Engineer: A threonine ends the target sequence and lies within the site our antibody Fv covers. The target is a VRR-NUC domain-containing protein from Bacillota: MLEKDIEKFLNDNIKKLGGRSYKFVSPGNSGVPDRIIFLPGGRIYFVELKTKKGRPSALQKLQRRRFKELGHEVYLLYGMEDVKVFLNGIT

The starting Fv is: VH: EVQLVQSGAEVKKPGESLKISCKGSGYTFTSYFIGWVRQMPGKGLEWMGDIYTYSLYAYYSEKFKVQVTISADKSISTAYLQWSSLKASDTAMYYCARRGVPPIRAYNYWGQGTLVTVSS VL: DIVMTQTPLSLSVTPGQPASISCRSSQSVVALGGKTLLHWYLQKPGQSPQLLIYEVSNRFEGVPDRFSGSGSGTDFTLKISRVEAEDVGVYYCMQTYLFVSTFGQGTKVEIK

Modelled complex:
């Protein structure tokens, strides 16, 4: 199972919920989450996608901690099952 | 206060079409799912499907997905359950229910039910 | 679809005695943040279902504290510490995990 398949599943289901999923990029700031997701009702989620055997880099761990210190969760999702669990959590 | 008010009882013949309604009030209609639950006479509850009223995307139980259509009209805060061709086995009580959002992610408000009788 | 299995399917209880109903899910129903999407409903005779317990153990507003829920993994329990006449009806567990929800078969509770 490729990461692109997991990403497509996530994006398709965000669209079904009336939301938008964008690639999140911060030039000069390595390790920011892969995606920013907007849902109706003013909800925003930051998501880091990994294959089932993937691991976050040191920079990704640092950014996730920084986000959390500011009150923003970065959802680290390993494979399709974690994406399904995430989708449940946002509906 | 949150209310779900369903359309009245129906008596139909096999092969006829039917569309029953569930009108929500006392809350922001487009912020919640509306689900439909069948209860055949003397039987338990069966989840048929629900609709996210913001996006109008509907989810179905595998059993029901070719049998019924779930829809909604945002402008009048109303969800619908419809059959294109009723069967006698569709005789049942049908409930609508609102699925909550955090902190309560359960069907926490229910309509009064619509009895549908299909007989030849 | 996730299968929800209730035991027993019927329960006859002396007023004032405790009652216990079990529900087992065929797979995990845990959402993000560790919340378990398992709920309990009561349908009294002639009425619409009403929510009793949401997310395993949280009593919905207006539900008496004689009702409690517990469980972990795939095994869940609804307890009534002292059954009263008004508690007669059919109790259902329900999961609302991702896309497709399902009910258990129901447990009919009667007073003997």
């Amino acid at each position: 199972m490729l990461e692109k398949d997991i990403e497509k599943f996530l994006n398709d289901n965000i669209k079904k919920l009336g939301g938008r999923s964008y690639k999140f990029v911060s030039p000069g700031n390595s390790g920011v989450p892969d995606r920013i997701i907007f849902l109706p009702g003013g909800r925003i989620y930051f998501v880091e996608l990994k294959t089932k055997k993937g691991r976050p880099s040191a920079l990704q761990k640092l950014q996730r901690r920084r986000f959390k210190e500011l009150g923003h969760e970065v959802y680290l999702l390993y494979g399709m099952e974690d994406v399904k669990v995430f989708l449940n959590g946002i509906t | 206060e949150v209310q779900l008010v369903q359309s009245g009882a129906e008596v139909k013949k096999p092969g006829e079409s039917l569309k029953i309604s569930c009108k929500g009030s006392g809350y922001t209609f487009t912020s919640y799912f509306i689900g439909w639950v069948r209860q055949m006479p003397g039987k338990g509850l069966e989840w048929m499907g629900d609709i996210y009223t913001y996006s109008l995307y509907a989810y179905y139980s595998e059993k029901f997905k070719v049998q019924v259509t779930i829809s909604a009209d945002k402008s009048i805060s109303t969800a619908y359950l419809q059959w294109s061709s009723l069967k006698a086995s569709d005789t049942a009580m049908y409930y609508c229910a609102r699925r909550g959002v955090p902190p309560i992610r359960a069907y926490n408000y229910w309509g009064q039910g619509t009895l549908v009788t299909v007989s030849s | 679809d996730i299968v929800m299995t209730q035991t027993p399917l019927s329960l006859s209880v002396t007023p004032g005695q405790p009652a216990s109903i079990s529900c087992r899910s065929s797979q995990s129903v845990v959402a993000l943040g560790g919340k378990t999407l398992l709920h309990w409903y009561l349908q009294k005779p002639g009425q619409s279902p009403q929510l009793l317990i949401y997310e395993v153990s949280n009593r919905f507003e207006g539900v008496p504290d004689r009702f409690s829920g517990s469980g972990s993994g795939t095994d869940f329990t609804l307890k009534i510490s002292r059954v009263e006449a008004e508690d007669v009806g059919v109790y259902y567990c329900m999961q609302t995990y991702l896309f497709v929800s399902t009910f258990g078969q129901g447990t009919k509770v009667e007073i003997k």

How do they meet?

Analyst: Every structure and effect here is a prediction, and none comes from measurement. HC and LC mark the antibody's heavy and light chains, numbered sequentially, and unmarked residues are the target's. CDR-H2 lies against Lys16, Leu17, Gly18 and Pro40. The LC loops cover the helix bearing Asn88, and HC Phe33 rests on that last threonine, Thr91.

Engineer: What do HC Y54W and HC Y59G do?

Analyst: The variant is a poorer predicted binder. In CDR-H2, HC Tyr54 sits against Gly18 and Pro40, while HC Tyr59 grazes Lys16 and Leu17. The variant has no reliable pose, and neither substitution can be singled out. The start remains the working design.

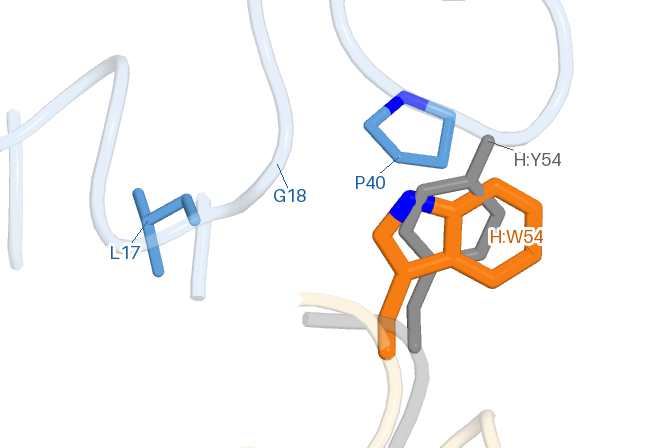
HC Y54W is shown with the old side chain gray, the new one orange, and target Leu17, Gly18 and Pro40 blue. Throughout, dashed lines are the polar contacts of just the one model drawn; the description keeps to bonds found in a majority of the models.

Engineer: And HC N108Q with LC L98I?

Analyst: Predicted affinity is higher, and both enter the working design. HC 108 in CDR-H3 has no lasting contact either way. In CDR-L3, LC Leu98 meets Lys84, Leu87 and Asn88, whereas isoleucine only brushes Asn88. HC Arg99 gains a hydrogen bond to the Thr91 backbone, so the benefit may be indirect.

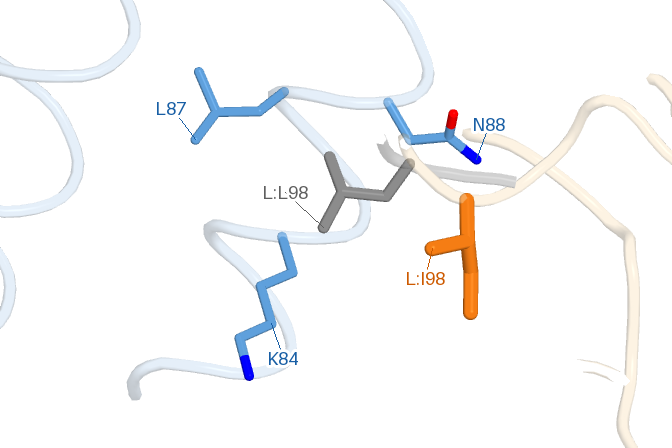
LC L98I appears beside Lys84, Leu87 and Asn88.

Engineer: What about LC I98F?

Analyst: It is computed to be unfavorable. The ring lies against Asn88, but HC Arg105 loses its hydrogen bond to that residue and HC Phe33 leaves Thr91. The extra bulk may shift its neighbors.

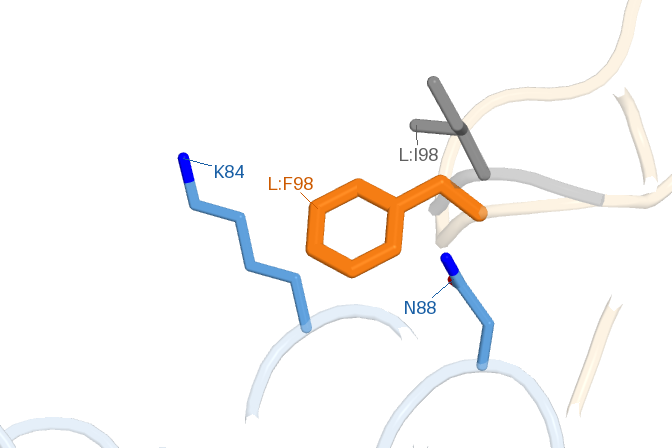
LC I98F is drawn with Lys84 and Asn88.

Engineer: How do LC V30L and LC T96R fare?

Analyst: They are predicted to improve binding, and both are kept. LC Leu30 in CDR-L1 picks up faint contact with Val85 and Asn88. In CDR-L3, LC Thr96 only skims Asn88, but the longer arginine hydrogen-bonds to Thr91, backbone included. HC Val101 also reaches Thr91, LC Tyr97 bonds to Glu81, and HC Arg105 trades Asn88 for the Gly89 backbone.

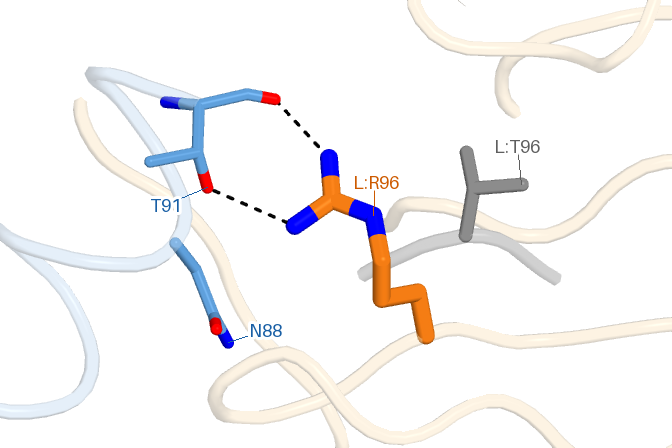
LC T96R is shown with Asn88 and Thr91.

Engineer: Suppose we make LC L30V and LC R96N.

Analyst: Predicted affinity is much lower. LC 30 stays peripheral, while LC Asn96 loses the bonds to Thr91, perhaps because it is too short. HC Arg105 also releases Gly89. Either substitution could contribute.

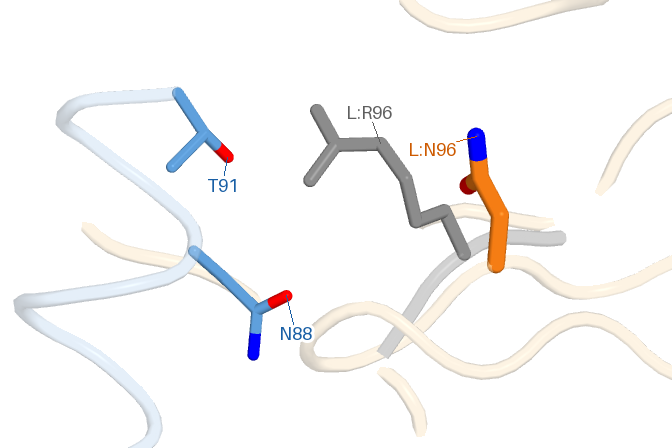
LC R96N appears with Asn88 and Thr91.

Engineer: What does HC R99L do?

Analyst: It is predicted to be strongly deleterious. This CDR-H3 arginine touches Thr91 only lightly, and leucine makes no stable contact. HC Val101 also loses Arg43 and Thr91, and HC Pro102 loses Ile90, suggesting that the arginine helps position the loop.

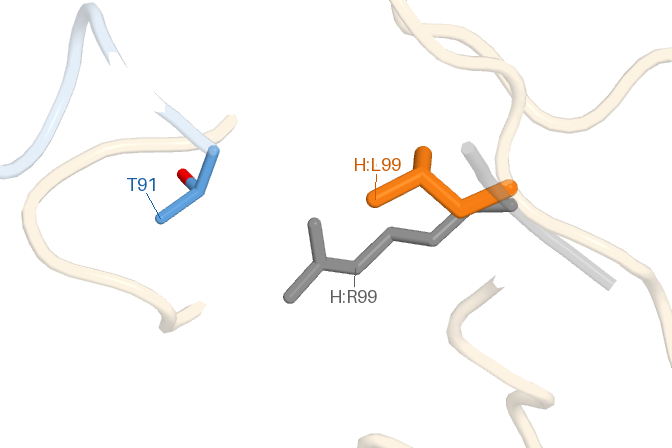
HC R99L is drawn near Thr91.

Engineer: And HC S55R?

Analyst: That is a far poorer predicted binder. HC Ser55 in CDR-H2 hydrogen-bonds to the Lys16 backbone and nestles against Leu17. The variant cannot be placed confidently, but so close an approach plausibly leaves little room for arginine.

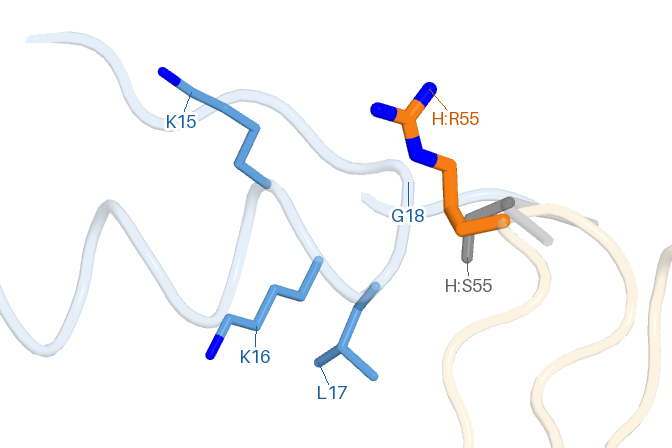
HC S55R is shown by Lys15, Lys16, Leu17 and Gly18.

Engineer: What if HC S55R comes with HC Y57L?

Analyst: The pair is computed to be highly unfavorable. Besides the serine, it removes the HC Tyr57 ring that lies against Lys16. No dependable pose emerges, and since arginine alone is so costly, the leucine's effect is unclear.

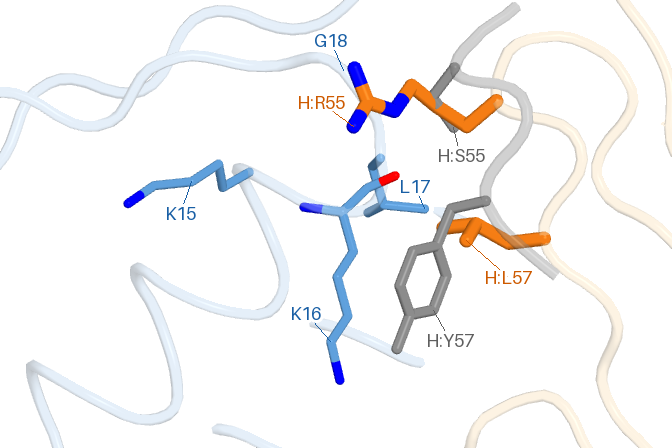
HC S55R and HC Y57L appear with target residues Lys15 through Gly18.

Engineer: How about HC Y52D with LC R96T?

Analyst: Predicted affinity is far lower. The variant gives up both the HC Tyr52 ring on Leu17 and the LC arginine bonded to Thr91. Aspartate should be a poor partner for leucine, but the new geometry is uncertain and the effects are inseparable.

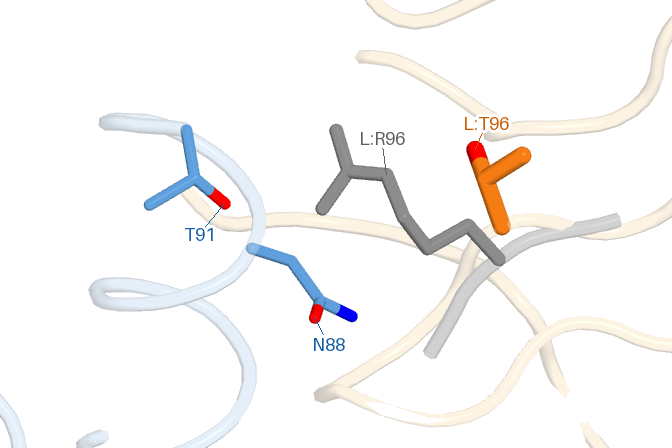
LC R96T is shown near Asn88 and Thr91, with the variant overlaid on the earlier design's pose.

Engineer: And HC V101L with LC R96L?

Analyst: They are predicted to impair binding. HC Val101 in CDR-H3 touches Arg43 and Thr91, and leucine retains only Thr91. LC Leu96, whose side chain cannot hydrogen-bond, loses hold of the target.

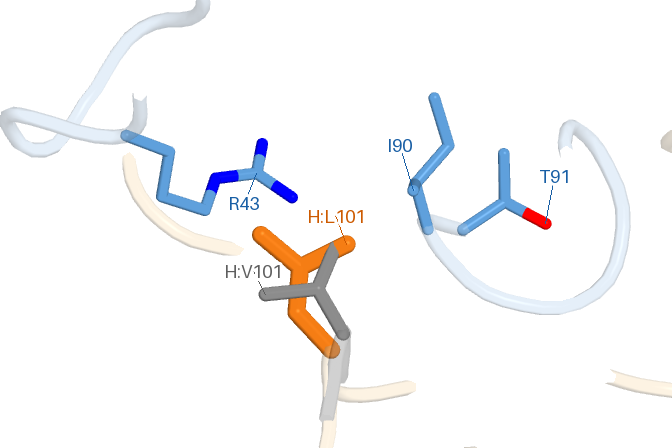
HC V101L is drawn with Arg43, Ile90 and Thr91.

Engineer: What comes of HC Y52G and HC Y57W?

Analyst: The result is a poorer predicted binder. HC Trp57 still lies against Lys16, but HC Gly52 has no side chain to offer Leu17. HC Ser55 loses Leu17 too, and although HC Phe33 now reaches it, that apparently does not compensate.

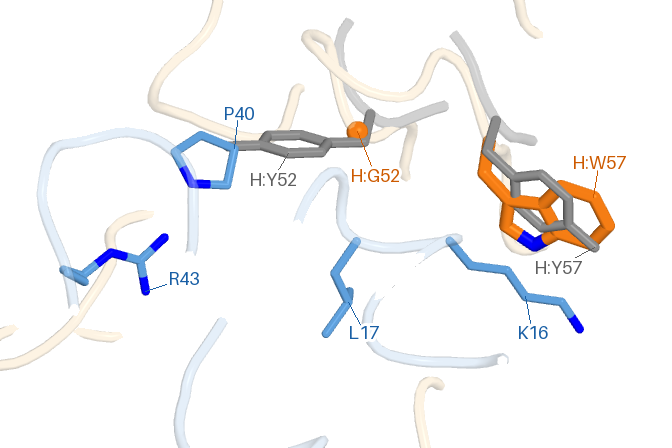
HC Y52G and HC Y57W appear with Lys16, Leu17, Pro40 and Arg43.

Engineer: What about HC Y52K and HC Y54K?

Analyst: They are predicted to impair binding severely. HC Lys52 keeps contact with Leu17, but HC Lys54 loses Pro40 and scarcely reaches Gly18. CDR-H3 contacts with Ile90 and Thr91 also go. Flexible, charged chains probably cover this patch less well than rings.

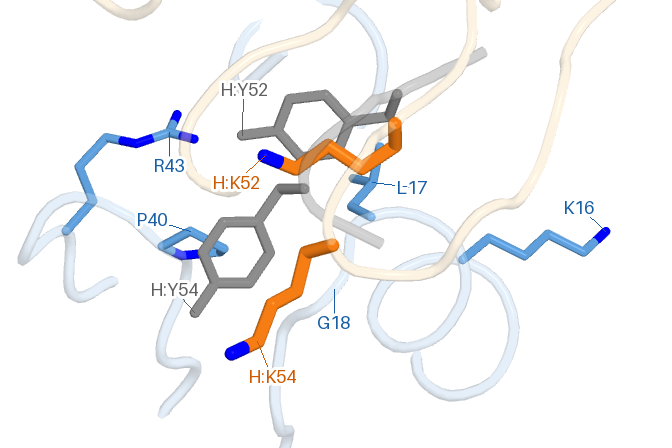
HC Y52K and HC Y54K are shown with Lys16, Leu17, Gly18, Pro40 and Arg43.

Engineer: And LC R96N alone?

Analyst: Predicted affinity is much lower. The hydrogen bonds to Thr91 vanish, and a new contact between LC Tyr97 and Val85 does not make up for them. With LC Leu30 unchanged, this isolates the arginine's importance.

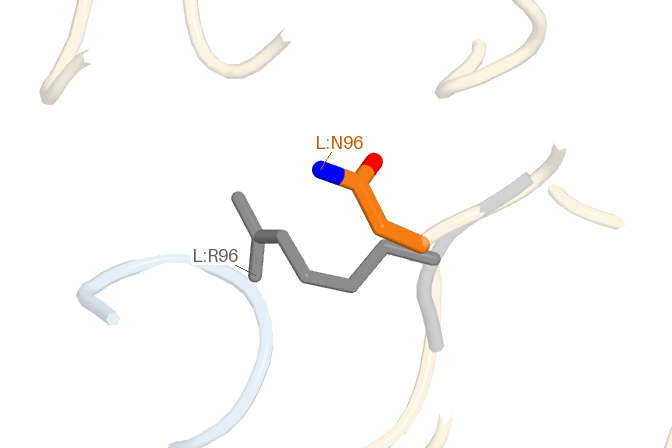
LC R96N is shown with the old binder overlaid on the new pose and no target residue close enough to draw.

Engineer: How do HC Y57E and LC F99T do?

Analyst: They are computed to be very unfavorable. Two rings go, HC Tyr57 from Lys16 and LC Phe99 in CDR-L3 from Asn13 and Thr91. Glutamate could in principle pair with Lys16, but there is no trustworthy pose to support that.

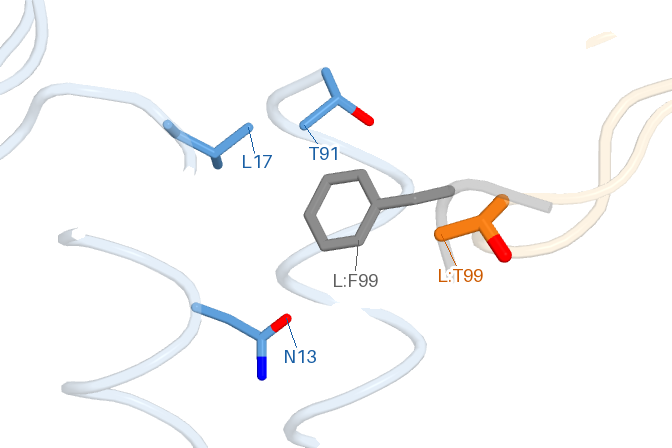
LC F99T appears with Asn13, Leu17 and Thr91.

Engineer: And HC S55Y with LC F99H?

Analyst: This is a much poorer predicted binder, with no settled pose. Tyrosine may crowd the Lys16 backbone where serine fits, and histidine puts a more polar ring in the place next to Asn13 and Thr91. Their separate costs are unknown.

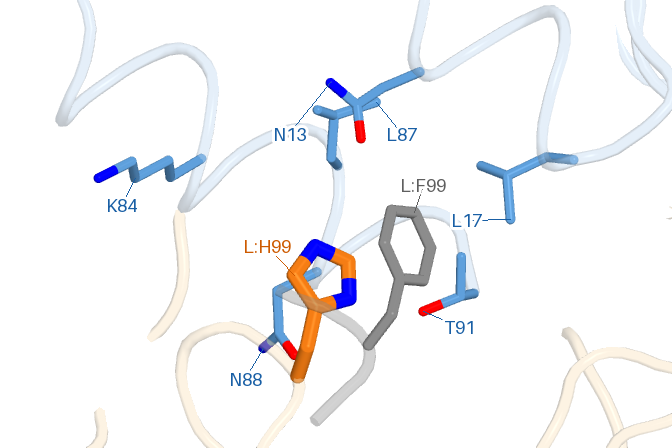
LC F99H is drawn with Asn13, Leu17, Lys84, Leu87, Asn88 and Thr91.

Engineer: What do HC P102Y and LC I98T give?

Analyst: Together they are predicted to be neutral, so the working design stands. HC Tyr102 loses the proline's contact with Ile90. LC Thr98 matches what isoleucine now does, touching Lys84 and bonding to Asn88 through its own backbone, perhaps because both are beta-branched.

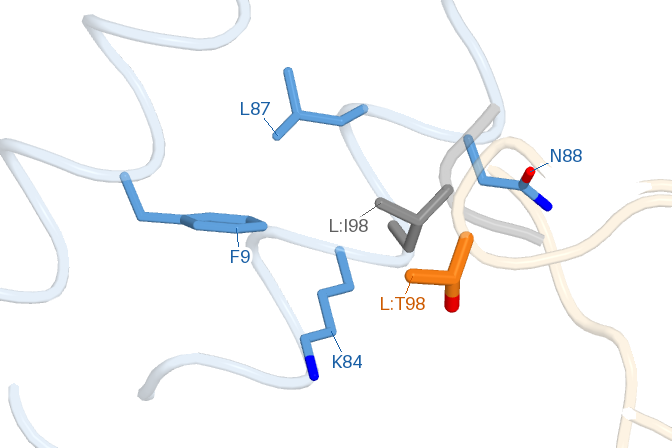
LC I98T is shown with Phe9, Lys84, Leu87 and Asn88.

Engineer: What about HC P103G?

Analyst: It is predicted to be beneficial and joins the working design. Neither residue holds a target contact, but the CDR-H3 neighbors swap partners: HC Val101 moves from Arg43 to Ile90, and HC Pro102 does the reverse. Glycine's flexibility may let the loop settle better.

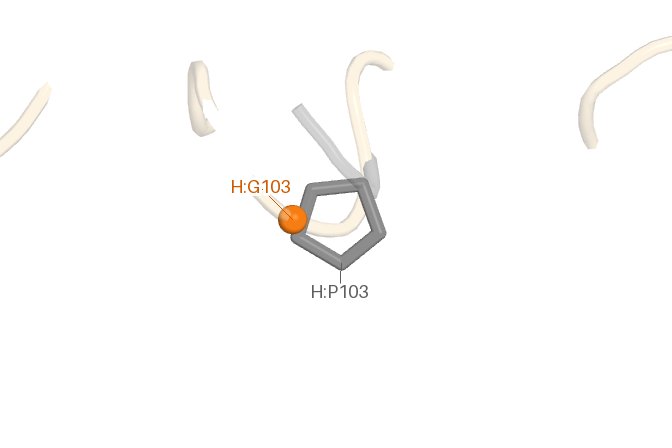
HC P103G appears with no target residue near enough to draw.

Engineer: And HC R99Q with LC L32S?

Analyst: Predicted affinity is far lower. HC Arg99 now bonds to the Thr91 backbone, while glutamine only grazes that residue. In CDR-L1, LC Leu32 lies against Tyr75 and Phe86, and serine touches Val85 instead. Both losses plausibly matter.

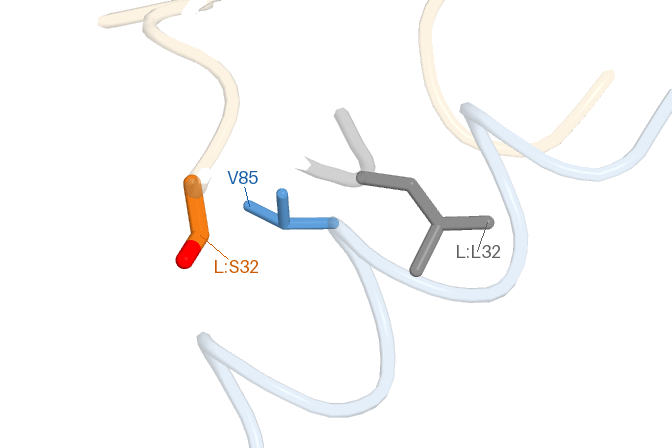
LC L32S is shown by Val85, with the old binder overlaid on the new pose.

Engineer: Which design is best overall?

Analyst: The one carrying HC P103G, HC N108Q, LC V30L, LC T96R and LC L98I is a far better predicted binder than the start, with a confidently modelled interface: VH: EVQLVQSGAEVKKPGESLKISCKGSGYTFTSYFIGWVRQMPGKGLEWMGDIYTYSLYAYYSEKFKVQVTISADKSISTAYLQWSSLKASDTAMYYCARRGVPGIRAYQYWGQGTLVTVSS VL: DIVMTQTPLSLSVTPGQPASISCRSSQSVLALGGKTLLHWYLQKPGQSPQLLIYEVSNRFEGVPDRFSGSGSGTDFTLKISRVEAEDVGVYYCMQRYIFVSTFGQGTKVEIK

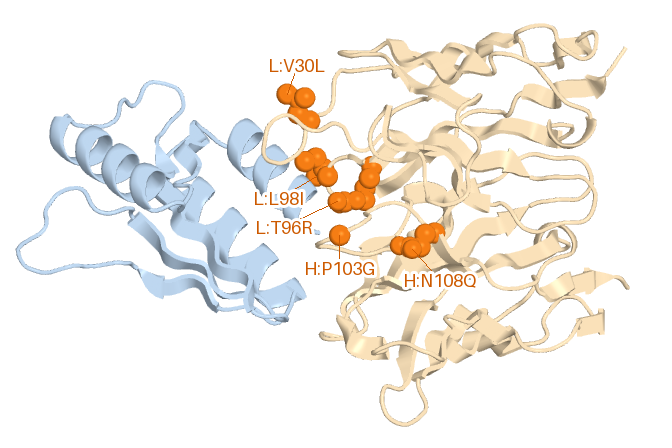
The final complex shows the target in pale blue and the binder in pale orange, with side chains that differ from the start as orange spheres.

Engineer: So what does this target want from a binder?

Analyst: The predictions favor long, positive hydrogen-bond donors around the end of the target sequence. Arginines at LC 96 and HC 99 both bond to Thr91, and replacing either alone sharply lowers predicted affinity. They also favor a small polar serine at HC 55 against the Lys16 backbone, and glycine over proline at HC 103.

Paired substitutions give less certain support for aromatic rings at HC 52, HC 54 and HC 57 over Lys16 to Gly18 and Pro40, phenylalanine at LC 99, and leucine at LC 32 against Tyr75 and Phe86. Isoleucine or threonine appears to suit LC 98. The predictions argue against phenylalanine there, bulk at HC 55, charged replacements for the CDR-H2 rings, and shorter, neutral side chains in place of the arginines at Thr91.